The target is a PepSY domain-containing protein from Alphaproteobacteria.

Target sequence: MLRLATMLALVASPGLALLSPYYDSAEKITTILQDSAVAAALRQAPIGAVSNTDSFPDGADEWTVRTQDCDLVLRLNAVAPEGTGKITYSVEISTHCP

Starting antibody Fv, numbered sequentially along each chain: VH: DVQLQESGPSLVKPSQTLSLTCSVTGDSGRIPHRSWIRKFPGNRLEYMGYVFQDGDTSYNPSLKSRISITRDTSKNQYYLDLNSVTTEDTATYYCANFSLHYWGQGTLVTVSA VL: DIVLTQSPATLSVTPGNSVSLSCRASQSISRSLHWYQQKSHESPRLLIKYTSDLLSGIPSRFSGSGSGTDFTLSINSVETEDFGMYFCQQHYTSPRTFGGGTKLEIK

Structure prediction before any mutation:
């Protein structure tokens, strides 16, 4: 009986700020587009599309940035803040554009 | 959870077009991109290509002249057409999501006169 | 195309023992090497992404290591449900390619 109340208390952590799905996705896309390694990997070519191509149970996402010549695949990892604050994201590029 | 199911004929004659359908059910959260993969007798896997959310495609160069991957978003269905097949196209065909995380059950297609 | 060479082709093991499966790439693929299991009459099952990232629901006896050209899938204390085919797959450059597989079988 006491365990059921504990399970419900895990739904929201007071130390973390949660964005709406719209603003959360906007934060992810902004992080990707501002990443200098992504721009370099794409040779600063015009961006055709930015797509979320998978999501994993551990909270990481897979994203693809499409240009005329390359589908650059990357992993976007959630980074929990120390203490109070917003979740941020870090980029790990997984493919190589020739 | 996302579920993918391949369907189509199990027997195709040489020189004809192999046509398969991938039907997707379940997960409504993301616009899916779909891949096709095939497994030959002898356990060799070949990535065939994918269709992107906007209808753009990327194909394995080994199949480029023969392959077409299309979609119907209203039906949540994805299609593989492989033209001018030979007995060497005999394989189990799978659809999957872009990251190859979710796979269909696969369908065996035999190319035989 | 990047060629992935898996060895051994067949690996016989008694349940309870540990094994390592090798995947070697013809050129550096950084960490962009993924591992799949395929049992008889089943579809491939993703075990590990990006060399070492274990997917949710995969037993912790599975682990992956390596970088560049040499990669290893390790199974600590093999269980009877682990027998089947294991494939490595790269998505560092297009087209994506698979290794030839290692068959894990009971000794």

All structures and binding effects here are model predictions, not experimental findings.

Is the candidate with VH Y50S, F52W, T57A and S99F predicted to bind more poorly than the baseline, the starting Fv?

Result: Yes, much more poorly. In the baseline, CDR-H2's Y50 hydrogen-bonds to target D71, F52 rests on target A49 and S51, and T57 grazes target R66. In CDR-H3, S99 hydrogen-bonds to target D54. The candidate cannot be placed reliably on the target, so its contacts cannot single out a cause.

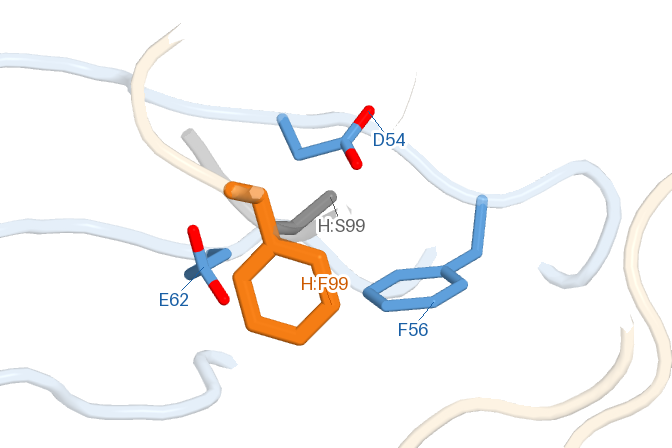
VH S99F near target D54, F56 and E62, with the old side chain gray, the new one orange and target residues blue. In every panel, a dashed line is a polar contact in that particular model; only those that persist from model to model count as bonds in the text.

Would VH Y50H and S58D be worth keeping for predicted binding?

Result: Not especially; it barely changes. Histidine loses the tyrosine's hydrogen bond to target D71, and VH D58 brings a like charge near that aspartate. New links may compensate: VH H33 hydrogen-bonds to target S51, and VH D54 forms a salt bridge with target R66.

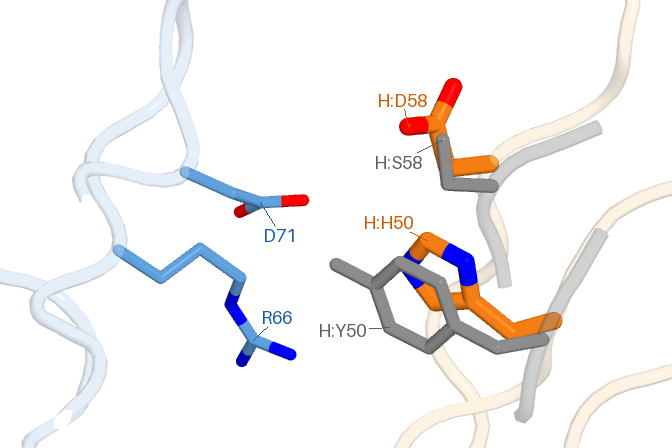
VH Y50H and S58D with target R66 and D71.

Is VH T57G a help, a hindrance or neither for predicted binding?

Result: A help, and it becomes the baseline. Threonine only brushes target R66, and glycine makes no lasting contact. Glycine's flexibility may let CDR-H2 settle better, and VH D54 gains a salt bridge to target R66. That bridge also appears in the previous candidate, so it may not be the whole explanation.

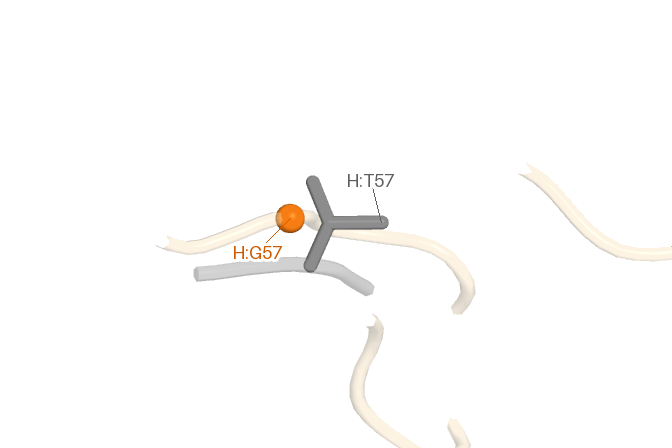
VH T57G, with no target residue close enough to draw.

True or false: VH S99D with Y102F is expected to favor binding.

Result: False; the pair is expected to disfavor it. VH S99's hydrogen bond to target D54 gives way to two neighboring carboxylates, which probably repel. VH Y102's faint contact with that residue disappears, as does VH H101's packing there, although VL K49 gains a salt bridge to it.

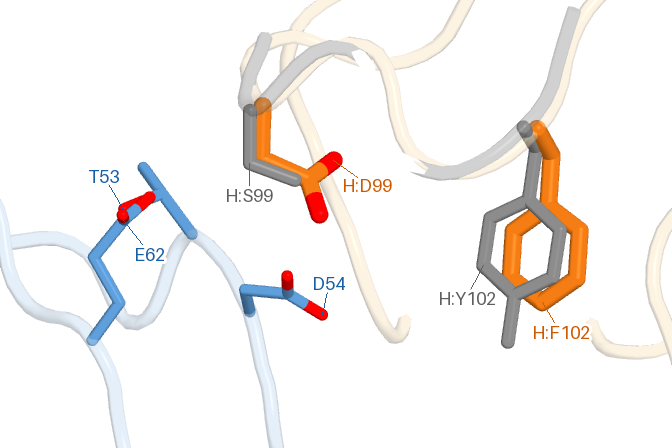
VH S99D and Y102F with target T53, D54 and E62.

What happens to modelled binding when the binder carries VL T51A?

Result: It probably stays level, and the edit is not kept. Neither side chain at this CDR-L2 position contacts the target steadily. VL Y92 stops packing against target T95, at little apparent cost.

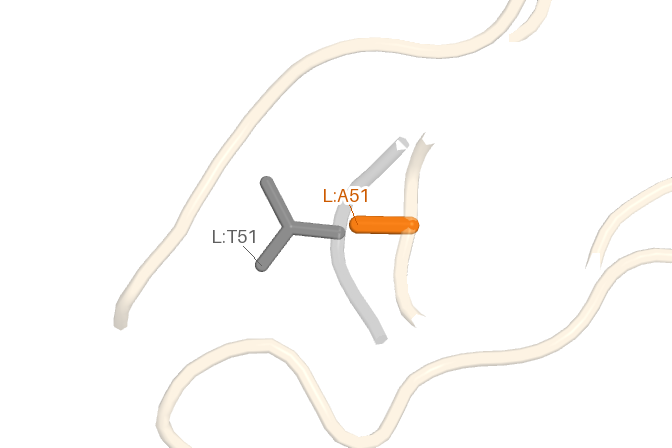
VL T51A, with no target residue within drawing range.

Is the candidate with VH H101R and VL D53T a poorer predicted binder than the baseline?

Result: No, it is a better one, and both edits carry forward. In CDR-H3, arginine replaces histidine's hydrogen bond to target D54 with a salt bridge and also hydrogen-bonds to the target S55 backbone. In CDR-L2, threonine trades a salt bridge with target R75 for a hydrogen bond and packs against target F56. A full positive charge plausibly suits target D54, but neither edit is tested alone.

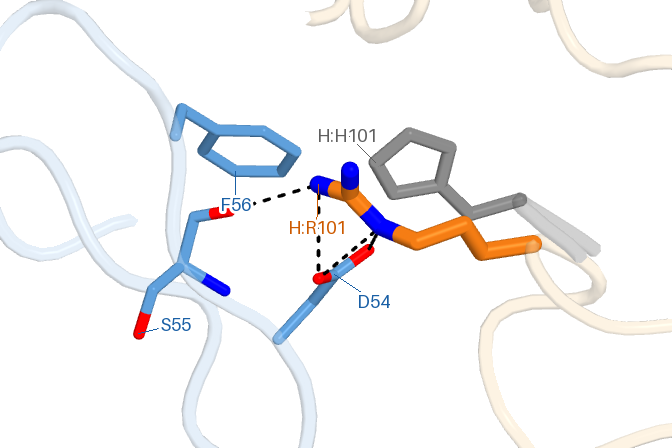
VH H101R with target D54, S55 and F56.

Would VL S32N be worth keeping for computed binding?

Result: No, binding declines with it. Asparagine preserves this CDR-L1 serine's hydrogen bond to the target S94 backbone and adds packing there. However, VL Y50 loses its packing on target E62, and VL L55 on target F56. The larger side chain may nudge CDR-L2 out of place, despite some new VH contacts.

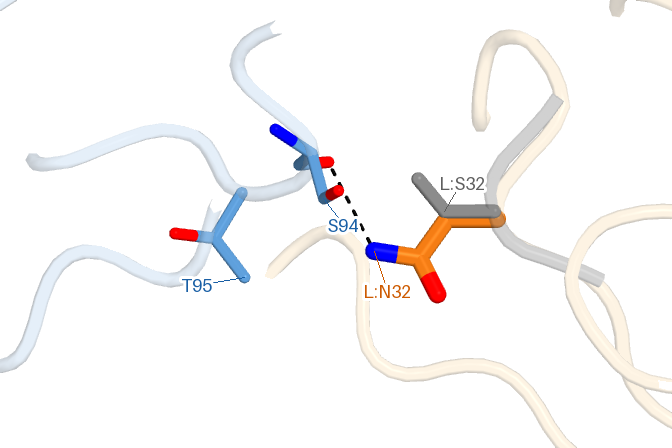
VL S32N beside target S94 and T95.

What is the predicted verdict on VH H33G and S99G with VL S32G and T93L: help, hindrance or neither?

Result: A hindrance. The glycines remove three hydrogen bonds: VH H33 to target S51, VH S99 to target D54, and VL S32 to the target S94 backbone. In CDR-L3, leucine keeps threonine's packing on target H96 and extends it to P98, which apparently cannot offset the combined losses.

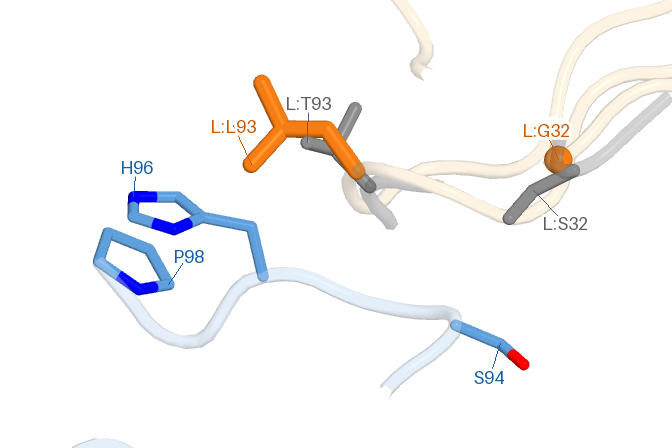
VL T93L and S32G with target S94, H96 and P98.

True or false: relative to the baseline, VH F52Y is predicted to favor binding.

Result: False; predicted binding is essentially unaffected. Phenylalanine lies against target A49, T64 and R66, while tyrosine retains only R66. VH Q53 also lets go of target A49 and S51. A new salt bridge from VH D56 to target R66 may balance these losses.

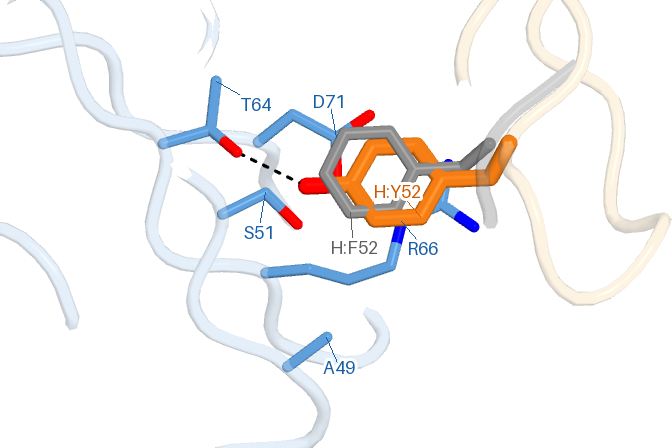
VH F52Y with target A49, S51, T64, R66 and D71.

What happens to modelled binding with VH Y50D, Q53T and D56Y plus VL H91L?

Result: It probably improves, and all four edits join the baseline. VH position 50 exchanges its hydrogen bond to target D71 for a salt bridge with target R66, despite the like charge of D71 nearby. VH T53 packs on target S51, where glutamine made a hydrogen bond. VH Y56 only grazes target R66, losing the aspartate's backbone hydrogen bond. VL L91 rests on target T95, as histidine did.

VH F52 now also covers target S51 and T53. This wider packing and the new salt bridge are plausible reasons, though no edit is isolated.

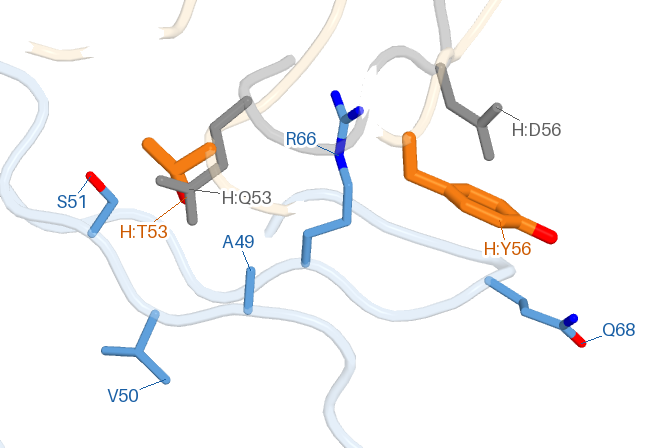
VH Q53T and D56Y with target A49, V50, S51, R66 and Q68.

Is the candidate with VH D50S and VL S56G expected to be a poorer binder than the baseline?

Result: Yes, a far poorer one. Serine gives up the salt bridge to target R66 and makes no lasting contact, and VH F52 slips off target A49, S51 and T53. VL position 56 just skims target P57 either way, so the VH edit is the likelier cause. Tyrosine and histidine also serve at VH position 50 earlier, so reach may matter as well as charge.

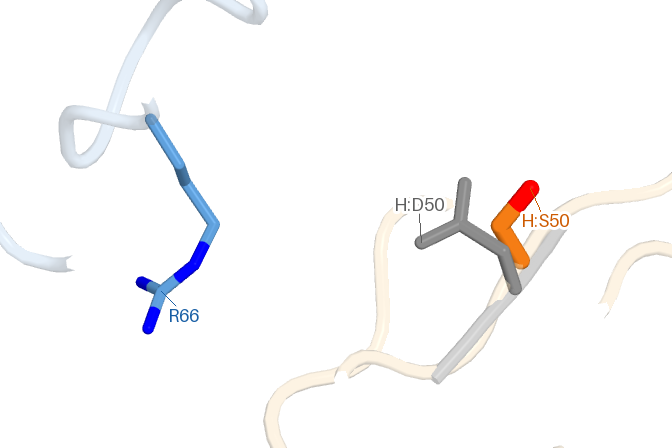
VH D50S near target R66.

Would VH F52Y with D54E be worth keeping for predicted binding?

Result: No, binding declines with them. Tyrosine holds target A49 and R66 but loses phenylalanine's contacts with target S51, T53 and T64. Glutamate loses the aspartate's packing on target A49. F52Y alone is neutral on an earlier baseline, so the cost could come from D54E or from the remodelled loop tolerating tyrosine less well.

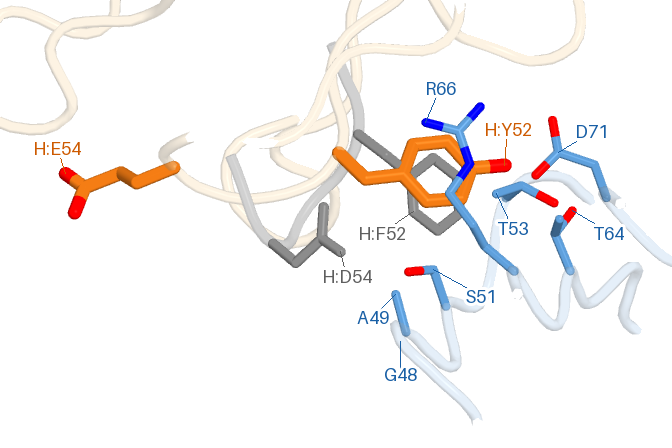
VH F52Y and D54E with target G48, A49, S51, T53, T64, R66 and D71.

Are VL S32A and T53V a help, a hindrance or neither for computed binding?

Result: Neither, really, and the baseline stands. Valine packs against target P57 just as the similarly shaped threonine now does. Alanine loses serine's hydrogen bond to the target S94 backbone, and VL T93 loses its bond to the target H96 backbone. Given the earlier asparagine result, small size may matter more at VL position 32 than hydrogen bonding.

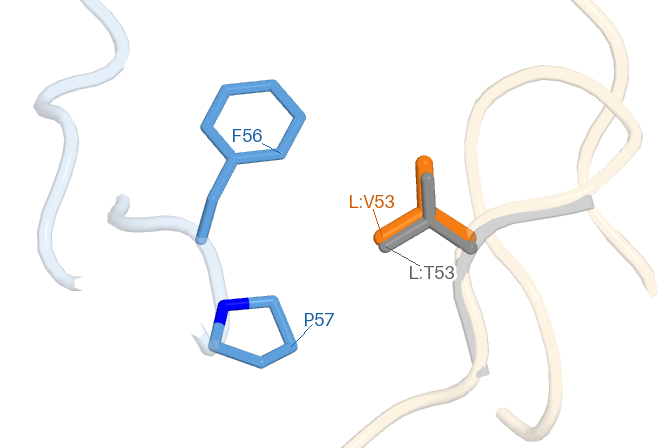
VL T53V with target F56 and P57.

True or false: VH S58T and R101V with VL Y50N and L54E are predicted to favor binding.

Result: False; they are predicted to disfavor it strongly. In the baseline, VH R101 holds target D54 and S55, while VL Y50 packs against target F56, E62 and S94 and hydrogen-bonds to E62. VH S58 and VL L54 only brush target R66 and P57, respectively. No dependable binding arrangement emerges, so blaming the lost arginine and aromatic ring is an inference.

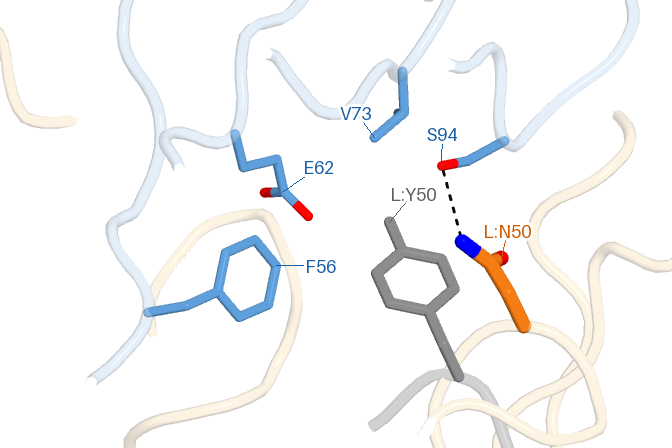
VL Y50N with target F56, E62, V73 and S94.

What happens to modelled binding when the binder carries VH F52N?

Result: It probably deteriorates. Phenylalanine spans target A49, S51, T53, T64 and R66, whereas the smaller, polar asparagine merely grazes A49 and R66. Neighboring VH T53 and D54 lose their packing too. This strand surface appears to favor a broad ring.

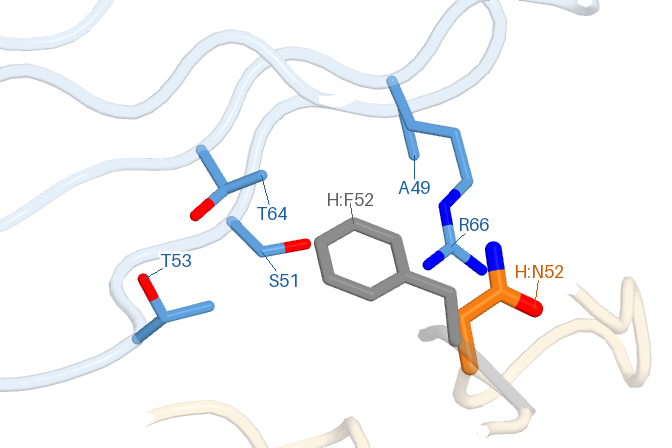
VH F52N with target A49, S51, T53, T64 and R66.

Is the VL K49M candidate a poorer predicted binder than the baseline?

Result: Yes, by a wide margin. This framework lysine forms salt bridges with target D54 and E62, hydrogen-bonds to the target S55 backbone and packs against target F56. Methionine keeps only the packing, and several CDR-H2 contacts also fall away. With just one edit, this strongly suggests that the charged amino group is what the acidic patch needs.

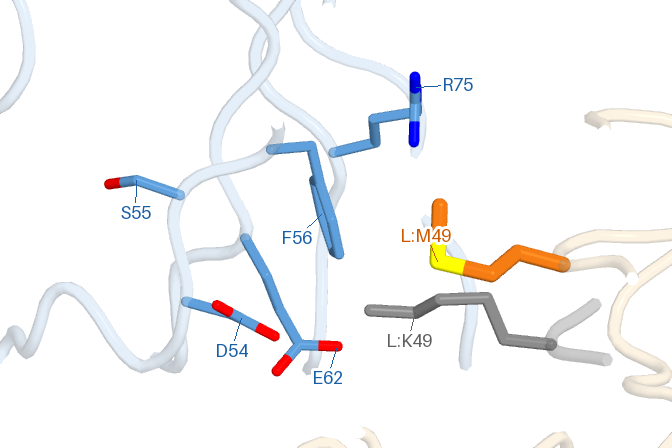
VL K49M with target D54, S55, F56, E62 and R75.

The best design overall carries VH Y50D, Q53T, D56Y, T57G and H101R with VL D53T and H91L. It has a confidently modelled interface and is predicted to bind far better than the starting Fv.

Its sequence: VH: DVQLQESGPSLVKPSQTLSLTCSVTGDSGRIPHRSWIRKFPGNRLEYMGDVFTDGYGSYNPSLKSRISITRDTSKNQYYLDLNSVTTEDTATYYCANFSLRYWGQGTLVTVSA VL: DIVLTQSPATLSVTPGNSVSLSCRASQSISRSLHWYQQKSHESPRLLIKYTSTLLSGIPSRFSGSGSGTDFTLSINSVETEDFGMYFCQQLYTSPRTFGGGTKLEIK

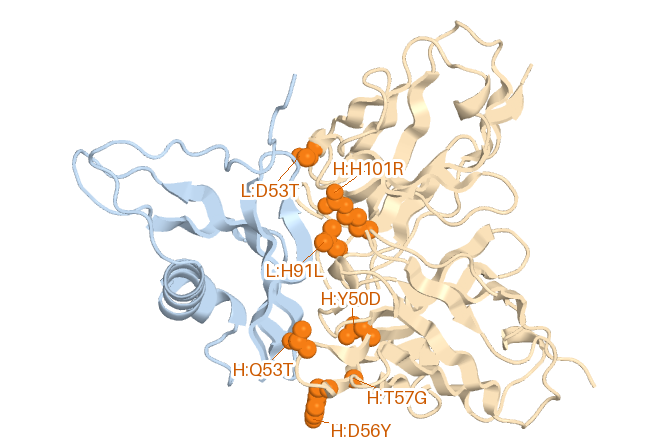
The whole final complex, with the target pale blue, the binder pale orange and side chains that differ from the start as orange spheres.

Against this target, the predictions favor positive charge facing target D54 and E62, most clearly from VL K49 and probably also from VH R101, with a small, neutral hydrogen-bonding serine at VH position 99. They favor an aromatic ring at VH position 52 across the strands from target A49 to R66, apparently helped by aspartate at VH position 50 pairing with target R66, and by glycine at VH position 57. VH F98 and VL Y50 supply further aromatic packing, and VL Y92 and T93 hold the target H96 backbone, though none of these is tested alone.

The predictions argue against neutralizing VL K49, replacing the VH F52 ring with a small polar group, or enlarging VL S32 to asparagine. Less certainly, since the evidence comes from combined edits, they disfavor an acid beside target D54, serine at VH position 50, and stripping several hydrogen-bonding side chains at once.